# Mutating a minibinder against Lentzea acetoacetate decarboxylase

The target was an acetoacetate decarboxylase from Lentzea, possibly a single domain of the protein. The site was a largely hydrophobic stretch of β-strands with neighbouring loops, and the binder was a 63-residue helical miniprotein. Nothing was measured in a lab: the structures and the effects of mutations were all computer predictions.

Target sequence: MSFPPEPWYLRGTLVLSVFRVPRRLVRDEHLPAGTRLITLAGNAFVAVAFVSYEPGGVLTYEELLVATPVWDRGAVAVSVPQIWVDSEASRLGGRELWAIPKQLARFGEGSSIAGVAVTGGVPLPGRWKVAGRVVQRLDGRDVRAHAAMSGRVRLVRAGWMFPVGGPLGYLTGRTPLVSLAMDDMRLTFGQAP

Starting binder: DFYYFYLFLFLFNEKAADEFFELLKKTFKKDPELVKKILKFLKEIYEENGQSKKFEEYLKEFQ

This is the structural model for those sequences.
Amino acid sequence: MSFPPEPWYLRGTLVLSVFRVPRRLVRDEHLPAGTRLITLAGNAFVAVAFVSYEPGGVLTYEELLVATPVWDRGAVAVSVPQIWVDSEASRLGGRELWAIPKQLARFGEGSSIAGVAVTGGVPLPGRWKVAGRVVQRLDGRDVRAHAAMSGRVRLVRAGWMFPVGGPLGYLTGRTPLVSLAMDDMRLTFGQAP
Amino acid sequence: DFYYFYLFLFLFNEKAADEFFELLKKTFKKDPELVKKILKFLKEIYEENGQSKKFEEYLKEFQ
Repeated sequence: MSFPPEPWYLRGTLVLSVFRVPRRLVRDEHLPAGTRLITLAGNAFVAVAFVSYEPGGVLTYEELLVATPVWDRGAVAVSVPQIWVDSEASRLGGRELWAIPKQLARFGEGSSIAGVAVTGGVPLPGRWKVAGRVVQRLDGRDVRAHAAMSGRVRLVRAGWMFPVGGPLGYLTGRTPLVSLAMDDMRLTFGQAP
Repeated sequence: DFYYFYLFLFLFNEKAADEFFELLKKTFKKDPELVKKILKFLKEIYEENGQSKKFEEYLKEFQ
């Protein structure tokens, strides 16, 4: 099984919600040495995102992830403690290139991980960008990669279904602080050799 | 609620310093109370995480 070399240029859409959760509920086994979760009063912040990568980029697949801000070497970075994809190429590439702990999953009705429905939408003008380091530890390797994402943003209401017994059950019943959808999303992950 | 959207932009965005400060400057003209809330939250985050010097550097750029 093969996967594209970095950087990956990807296109698609996403829905993302930010939650405040007790720090102890966020998995941290994939944090590099010397990094720590950004917290306030015992709480961490997580972004849960469902991403559909569409034709036009190097791969086409769906992805569900949890991302959390961290302090790393005196600066803000992002770590991804939990992530599922429905592409073996993406799973292998993410793990090998960037130590991102991707697992295989199928998405759709009856998913054991999460479902999401979006209603409403207030479009924000222009394109919006987020960029920075994604920092990971997997199988004894610490990897720091760069990612940049941009797109057209709508502020939305997102209704998540997290099965209580599933791997995101710690989010069941929590209300997001904010939810957004990003259309015409462009993502660059990694750096040229 | 733009407050949490701006917090998202700040917490998940290392490299947008110029754009972030320009956004806050524009927002300050329209809604100075919103910017004050954002800065208060960021101050608390940075202080609790041992990064007070970095926050003070941001404040210099804001002014």

At the start, binder helix 1 lay against the strands, and the loop after it ran beside target residues V130 to R133. Helix 3 sat near target I38, L40, F45 and W71. Each design was made from the best design so far and compared with it.

## Design 1: F8→S and L11→R

Both mutations were in binder helix 1, where F8 rested on target L16, V18 and L180, and L11 on target F45 and P69. For this variant, the predicted strength of binding shrank sharply, and the pair was dropped.

No reliable bound structure emerged. A small polar serine and a charged arginine were probably poor partners for this greasy surface, though their effects could not be separated.

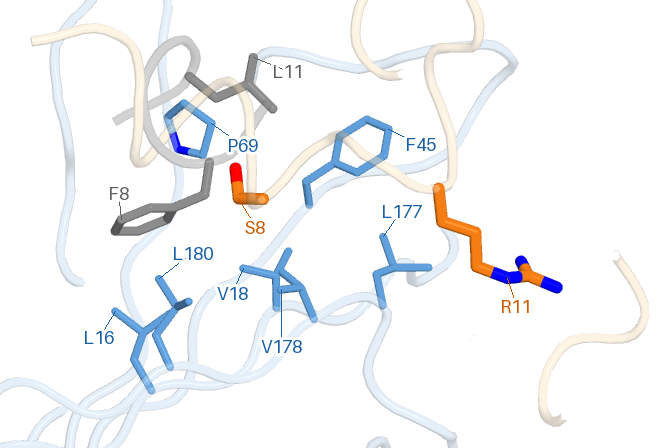
F8→S and L11→R near target V18, F45 and P69, with old side chains in gray, new ones in orange and target residues in blue. These views use one predicted model apiece and draw its polar contacts as dashes; the discussion ignores those that don't recur across predictions.

## Design 2: E48→A

Binder E48, in helix 3, lay against target L40 and hydrogen-bonded to the backbone of target A41. The swap to alanine gave a worse predicted binder, so E48 stayed.

Alanine only grazed target T39 and L40. A methyl group offers little packing and no hydrogen bond, which likely explained the loss.

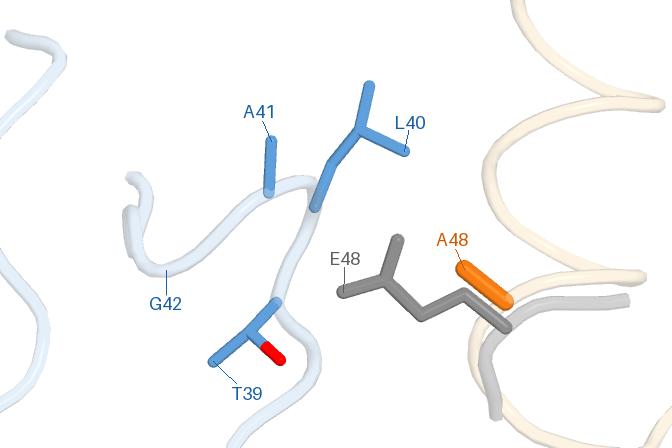
E48→A beside target T39, L40, A41 and G42.

## Design 3: E44→I

Binder E44, a turn earlier in helix 3, only brushed target L40. With isoleucine in place, the model suggested that the binder held the target far less well, and the mutation was discarded.

The complex could not be modelled with confidence. Such a light original contact did not explain so large a drop.

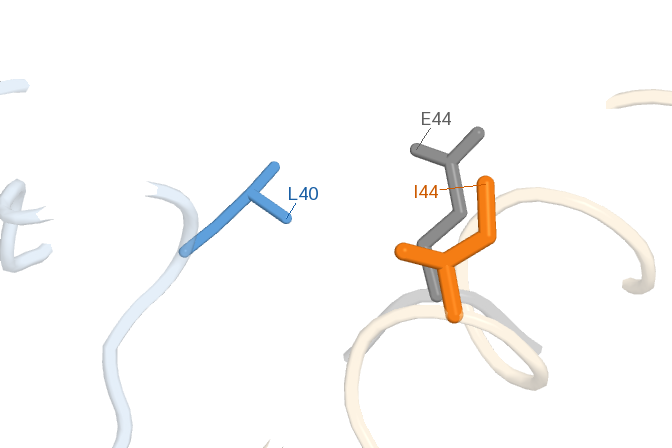
E44→I next to target L40.

## Design 4: I45→E

Binder I45, also in helix 3, nestled against target I38, L40 and F45. With glutamate there, predicted binding headed steeply downward, and I45 was retained.

There was no dependable pose to inspect. A carboxylate among these hydrophobic side chains would probably lose water without gaining a polar partner.

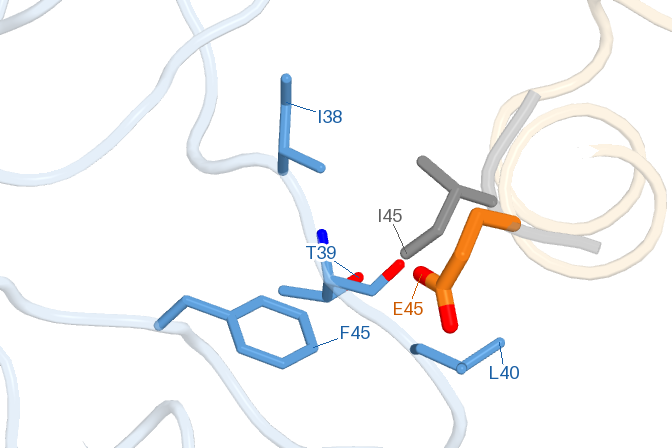
I45→E near target I38, L40 and F45, with the variant laid onto the earlier design's pose.

## Design 5: E44→R

This mutation reversed the charge of binder E44, which had just skimmed target L40. The computed strength of binding shrank, so arginine was not kept.

Arginine actually packed against L40 more fully than glutamate had, so that contact did not account for the result. Losing the negative charge, a feature shared with E44→I, may have mattered more.

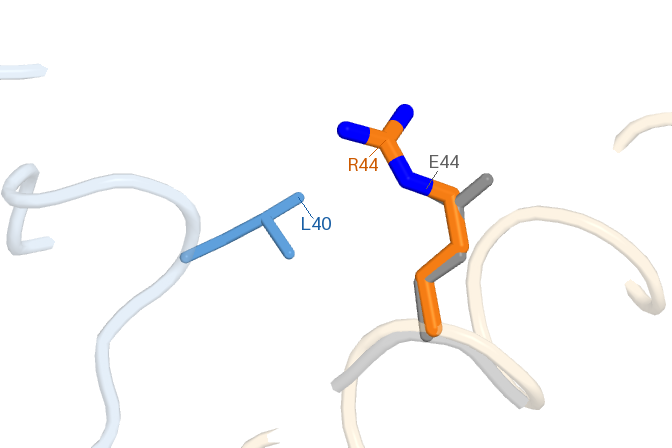
E44→R alongside target L40.

## Design 6: L9→T and E48→R

Binder L9, in helix 1, leaned on target W128, while binder E48 contacted target L40 and the A41 backbone. Together the mutations made a much worse predicted binder, and neither was carried forward.

The prediction gave no trustworthy binding mode. Threonine offers less hydrophobic surface to a tryptophan, and arginine cannot accept a hydrogen bond as glutamate does. Either or both could have been responsible.

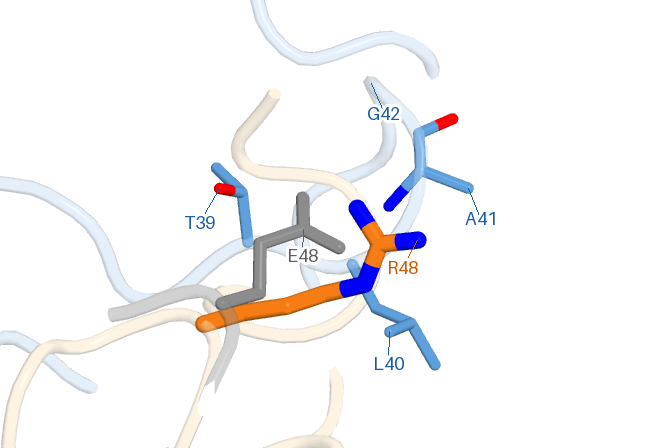
E48→R near target T39, L40 and A41, with the variant laid onto the earlier design's pose.

## Design 7: L9→Y

Here binder L9, whose partner was target W128, was changed alone. With tyrosine in place, the binder was predicted to bind better, and this became the best design so far.

Y9 kept the W128 contact, reached target V130 and hydrogen-bonded to the backbone of target K129. Tyrosine probably suited the spot by pairing a broad ring for packing with a hydroxyl for an exposed strand backbone. Nearby, binder F8 traded target L16 and L180 for F45 and L177, and binder L11 lost F45.

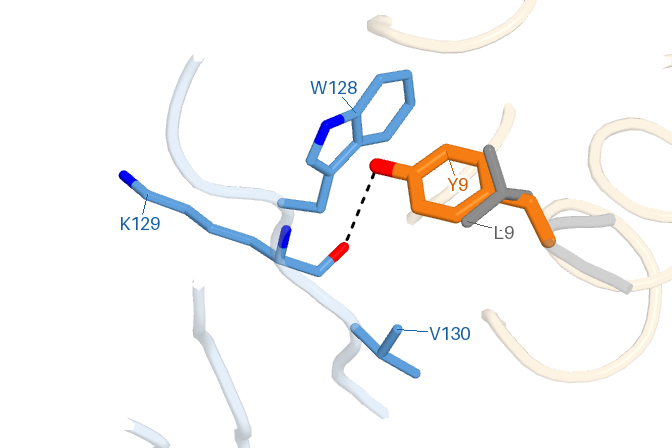
L9→Y beside target W128, K129 and V130.

## Design 8: E44→V

On the Y9 background, binder E44 still made only glancing contact with target L40. Valine sent predicted binding downward, and glutamate stayed.

V44 also just grazed L40. Farther away, binder Y9 lost target V130 and binder K15 lost target A131. Isoleucine, arginine and valine all removed a negative charge, so electrostatics or the stability of helix 3 might have been involved, but the local contacts gave no answer.

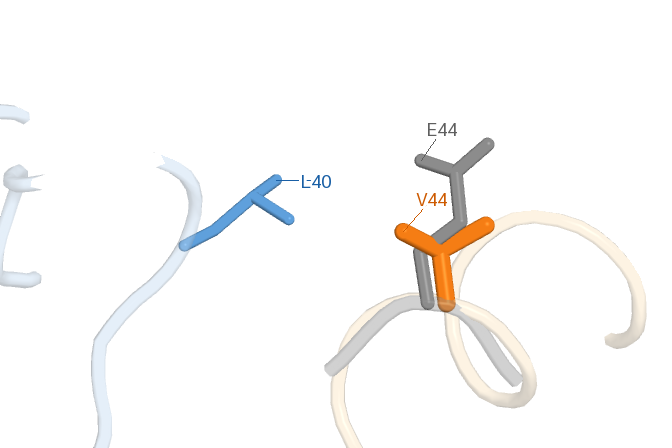
E44→V close to target L40.

## Design 9: K15→E

Binder K15, in the loop after helix 1, lay against target A131 and shared a backbone-to-backbone hydrogen bond with it. For the glutamate variant, the modelled strength of binding grew, making it the best design so far.

E15 preserved those interactions, added packing on target G132 and hydrogen-bonded to target H146. A carboxylate is a natural partner for a histidine NH, which likely helped. Elsewhere, binder N49 gained a hydrogen bond to target R36.

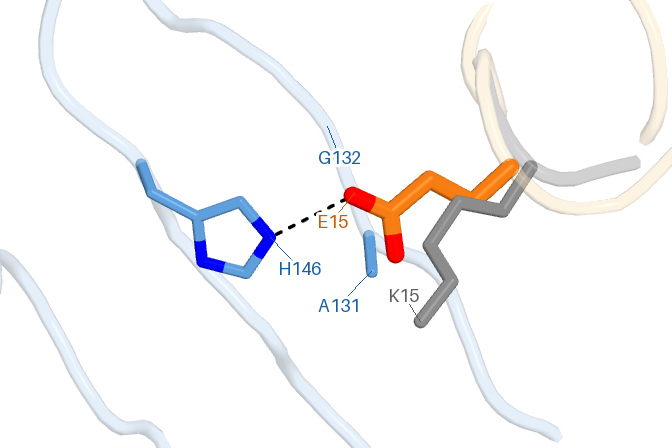
K15→E with target A131, G132 and H146.

## Design 10: F8→G and E48→D

Binder F8 now sat on target V18, F45 and L177, and binder E48 still met target L40 and the A41 backbone. The combination yielded a worse predicted binder and was set aside.

D48 reproduced glutamate's contacts, whereas G8 made no consistent contact. Binder L11 picked up target P69, and binder I45 lost target I38. Removing the ring and putting a flexible glycine in a helix seemed the likelier cause, but neither mutation was tested alone.

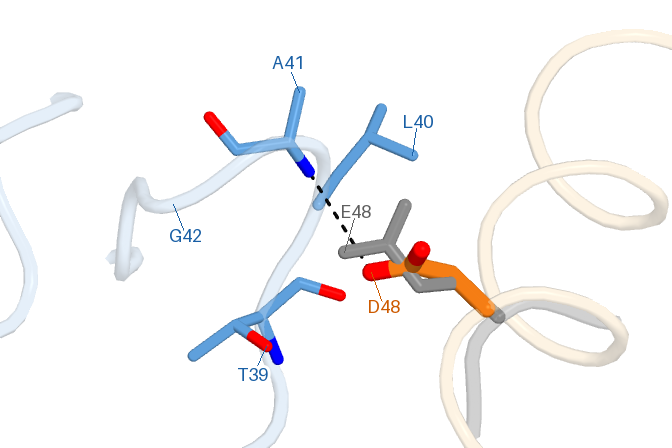
E48→D beside target T39, L40, A41 and G42.

## Design 11: L23→K

Binder L23, in helix 2, packed against target W128. With lysine in place, the binder was expected to bind far worse, so leucine was kept.

K23 still touched W128, but distant contacts disappeared: binder I45 left target I38 and F45, and binder K54 lost its hydrogen bond to the target G74 backbone. A charge in this hydrophobic spot may have disturbed how the helices sat together on the target.

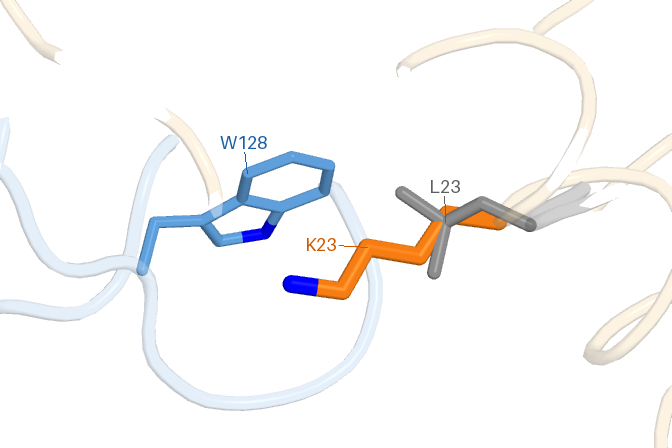
L23→K at target W128, with the old binder laid onto the new pose.

## Design 12: F8→Q and N49→Y

Binder F8 covered target V18, F45 and L177. Binder N49, in helix 3, packed on target W71 and hydrogen-bonded to target R36, W71 and the T39 backbone. With both replaced, predicted binding turned sharply downward, and the pair was rejected.

No convincing complex was predicted. Glutamine put a polar group on a hydrophobic patch, and tyrosine was probably too bulky to reproduce asparagine's hydrogen bonds. Their separate contributions remained unknown.

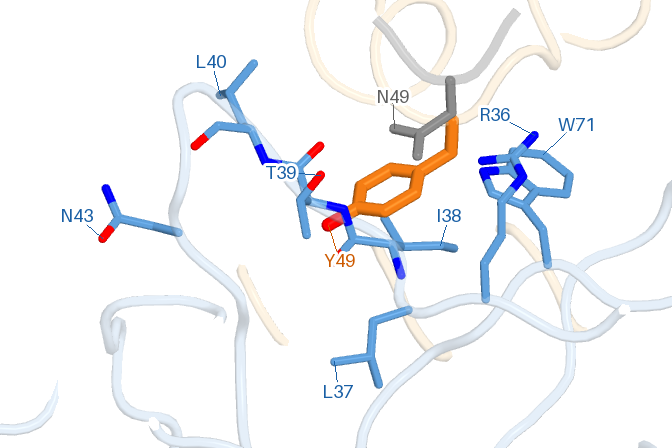
N49→Y near target R36, T39 and W71, with the variant laid onto the earlier design's pose.

## Design 13: N13→S and E15→K

In the binder loop, N13 packed on target V130 and hydrogen-bonded to the backbones of target K129 and A131. Binder E15 contacted target A131, G132 and H146. For this variant, the predicted strength of binding shrank, and N13 and E15 stayed.

S13 held V130 and A131 but lost K129, while K15 gave up G132 and H146. Binder F12 and E14 also shed contacts. Undoing the helpful K15→E mutation could have explained the drop by itself, leaving serine's effect uncertain.

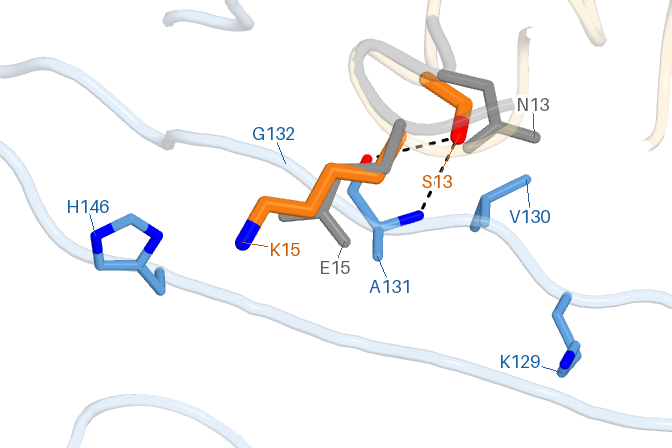
N13→S and E15→K along target K129, V130, A131, G132 and H146.

## Design 14: N13→A

This time only binder N13 changed, with its packing on target V130 and its bonds to the K129 and A131 backbones. The result was a far worse predicted binder, and alanine was not adopted.

A13 still touched V130, but the hydrogen bonds were gone, and neighbouring binder E14 lost target G132 and R133. The asparagine amide probably pinned the loop to the strand, a job that serine could partly do and alanine could not.

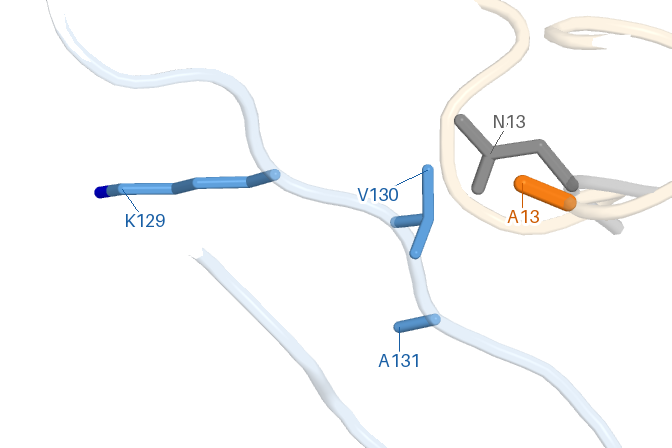
N13→A beside target K129, V130 and A131.

## Design 15: A16→N and I45→V

Binder A16, in the loop, had no lasting target contact, while binder I45 packed on target I38, L40 and F45. With both mutations in place, the binder was predicted to bind better, and both were carried forward.

N16 only brushed target A131, and V45 kept just L40. Binder E14 gained a hydrogen bond to the target V76 backbone but lost its A131 bond and G132 contact. Binder E15 added packing on target H146, and binder Y9 lost target V130. These mixed changes did not clearly explain the gain, and neither mutation could be credited alone.

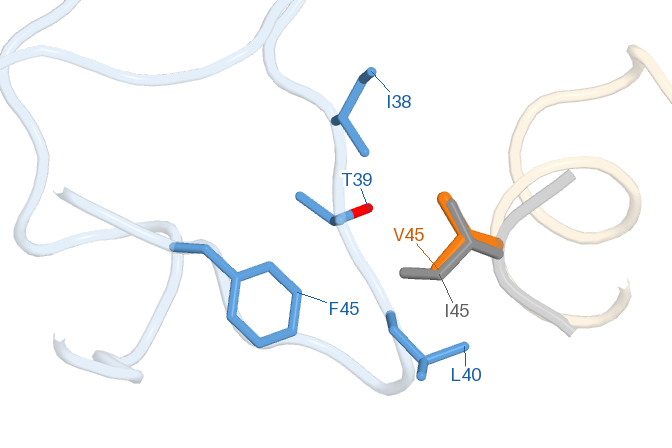
I45→V near target I38, T39, L40 and F45.

## The resulting binder

Design 15 was the best overall, carrying L9→Y, K15→E, A16→N and I45→V. Its interface was modelled with confidence, and its predicted binding was far better than the starting binder's.

Final binder: DFYYFYLFYFLFNEENADEFFELLKKTFKKDPELVKKILKFLKEVYEENGQSKKFEEYLKEFQ

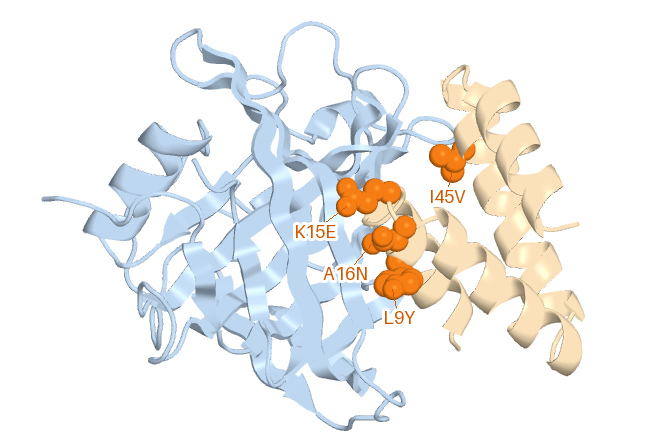
The whole final complex, with the target in pale blue, the binder in pale orange and side chains that differ from the start as orange spheres.

## What this target wants from a binder

The predictions favored an aromatic face on binder helix 1. F2, Y4, F5, F8 and F12 covered the hydrophobic surface, although only F8 among them was mutated, and never alone. At target W128, the models preferred tyrosine to leucine at binder position 9, and leucine to lysine at position 23.

In the binder loop, they favored well-placed polar groups: N13 for the target K129 and A131 backbones, and E15 for target H146. Binder helix 3 fared best with a hydrophobic residue at 45 (valine, in combination with N16) and an acid at 48 for the target A41 backbone. N49 linked target R36, T39 and W71, though its importance was never isolated.

The predictions argued against charges at binder positions 23 and 45, against stripping the hydrogen-bonding side chains from 13 and 48, and, less certainly, against small or polar residues at 8. They also favored keeping binder E44, since every replacement tried weakened predicted binding even though it hardly touched the target.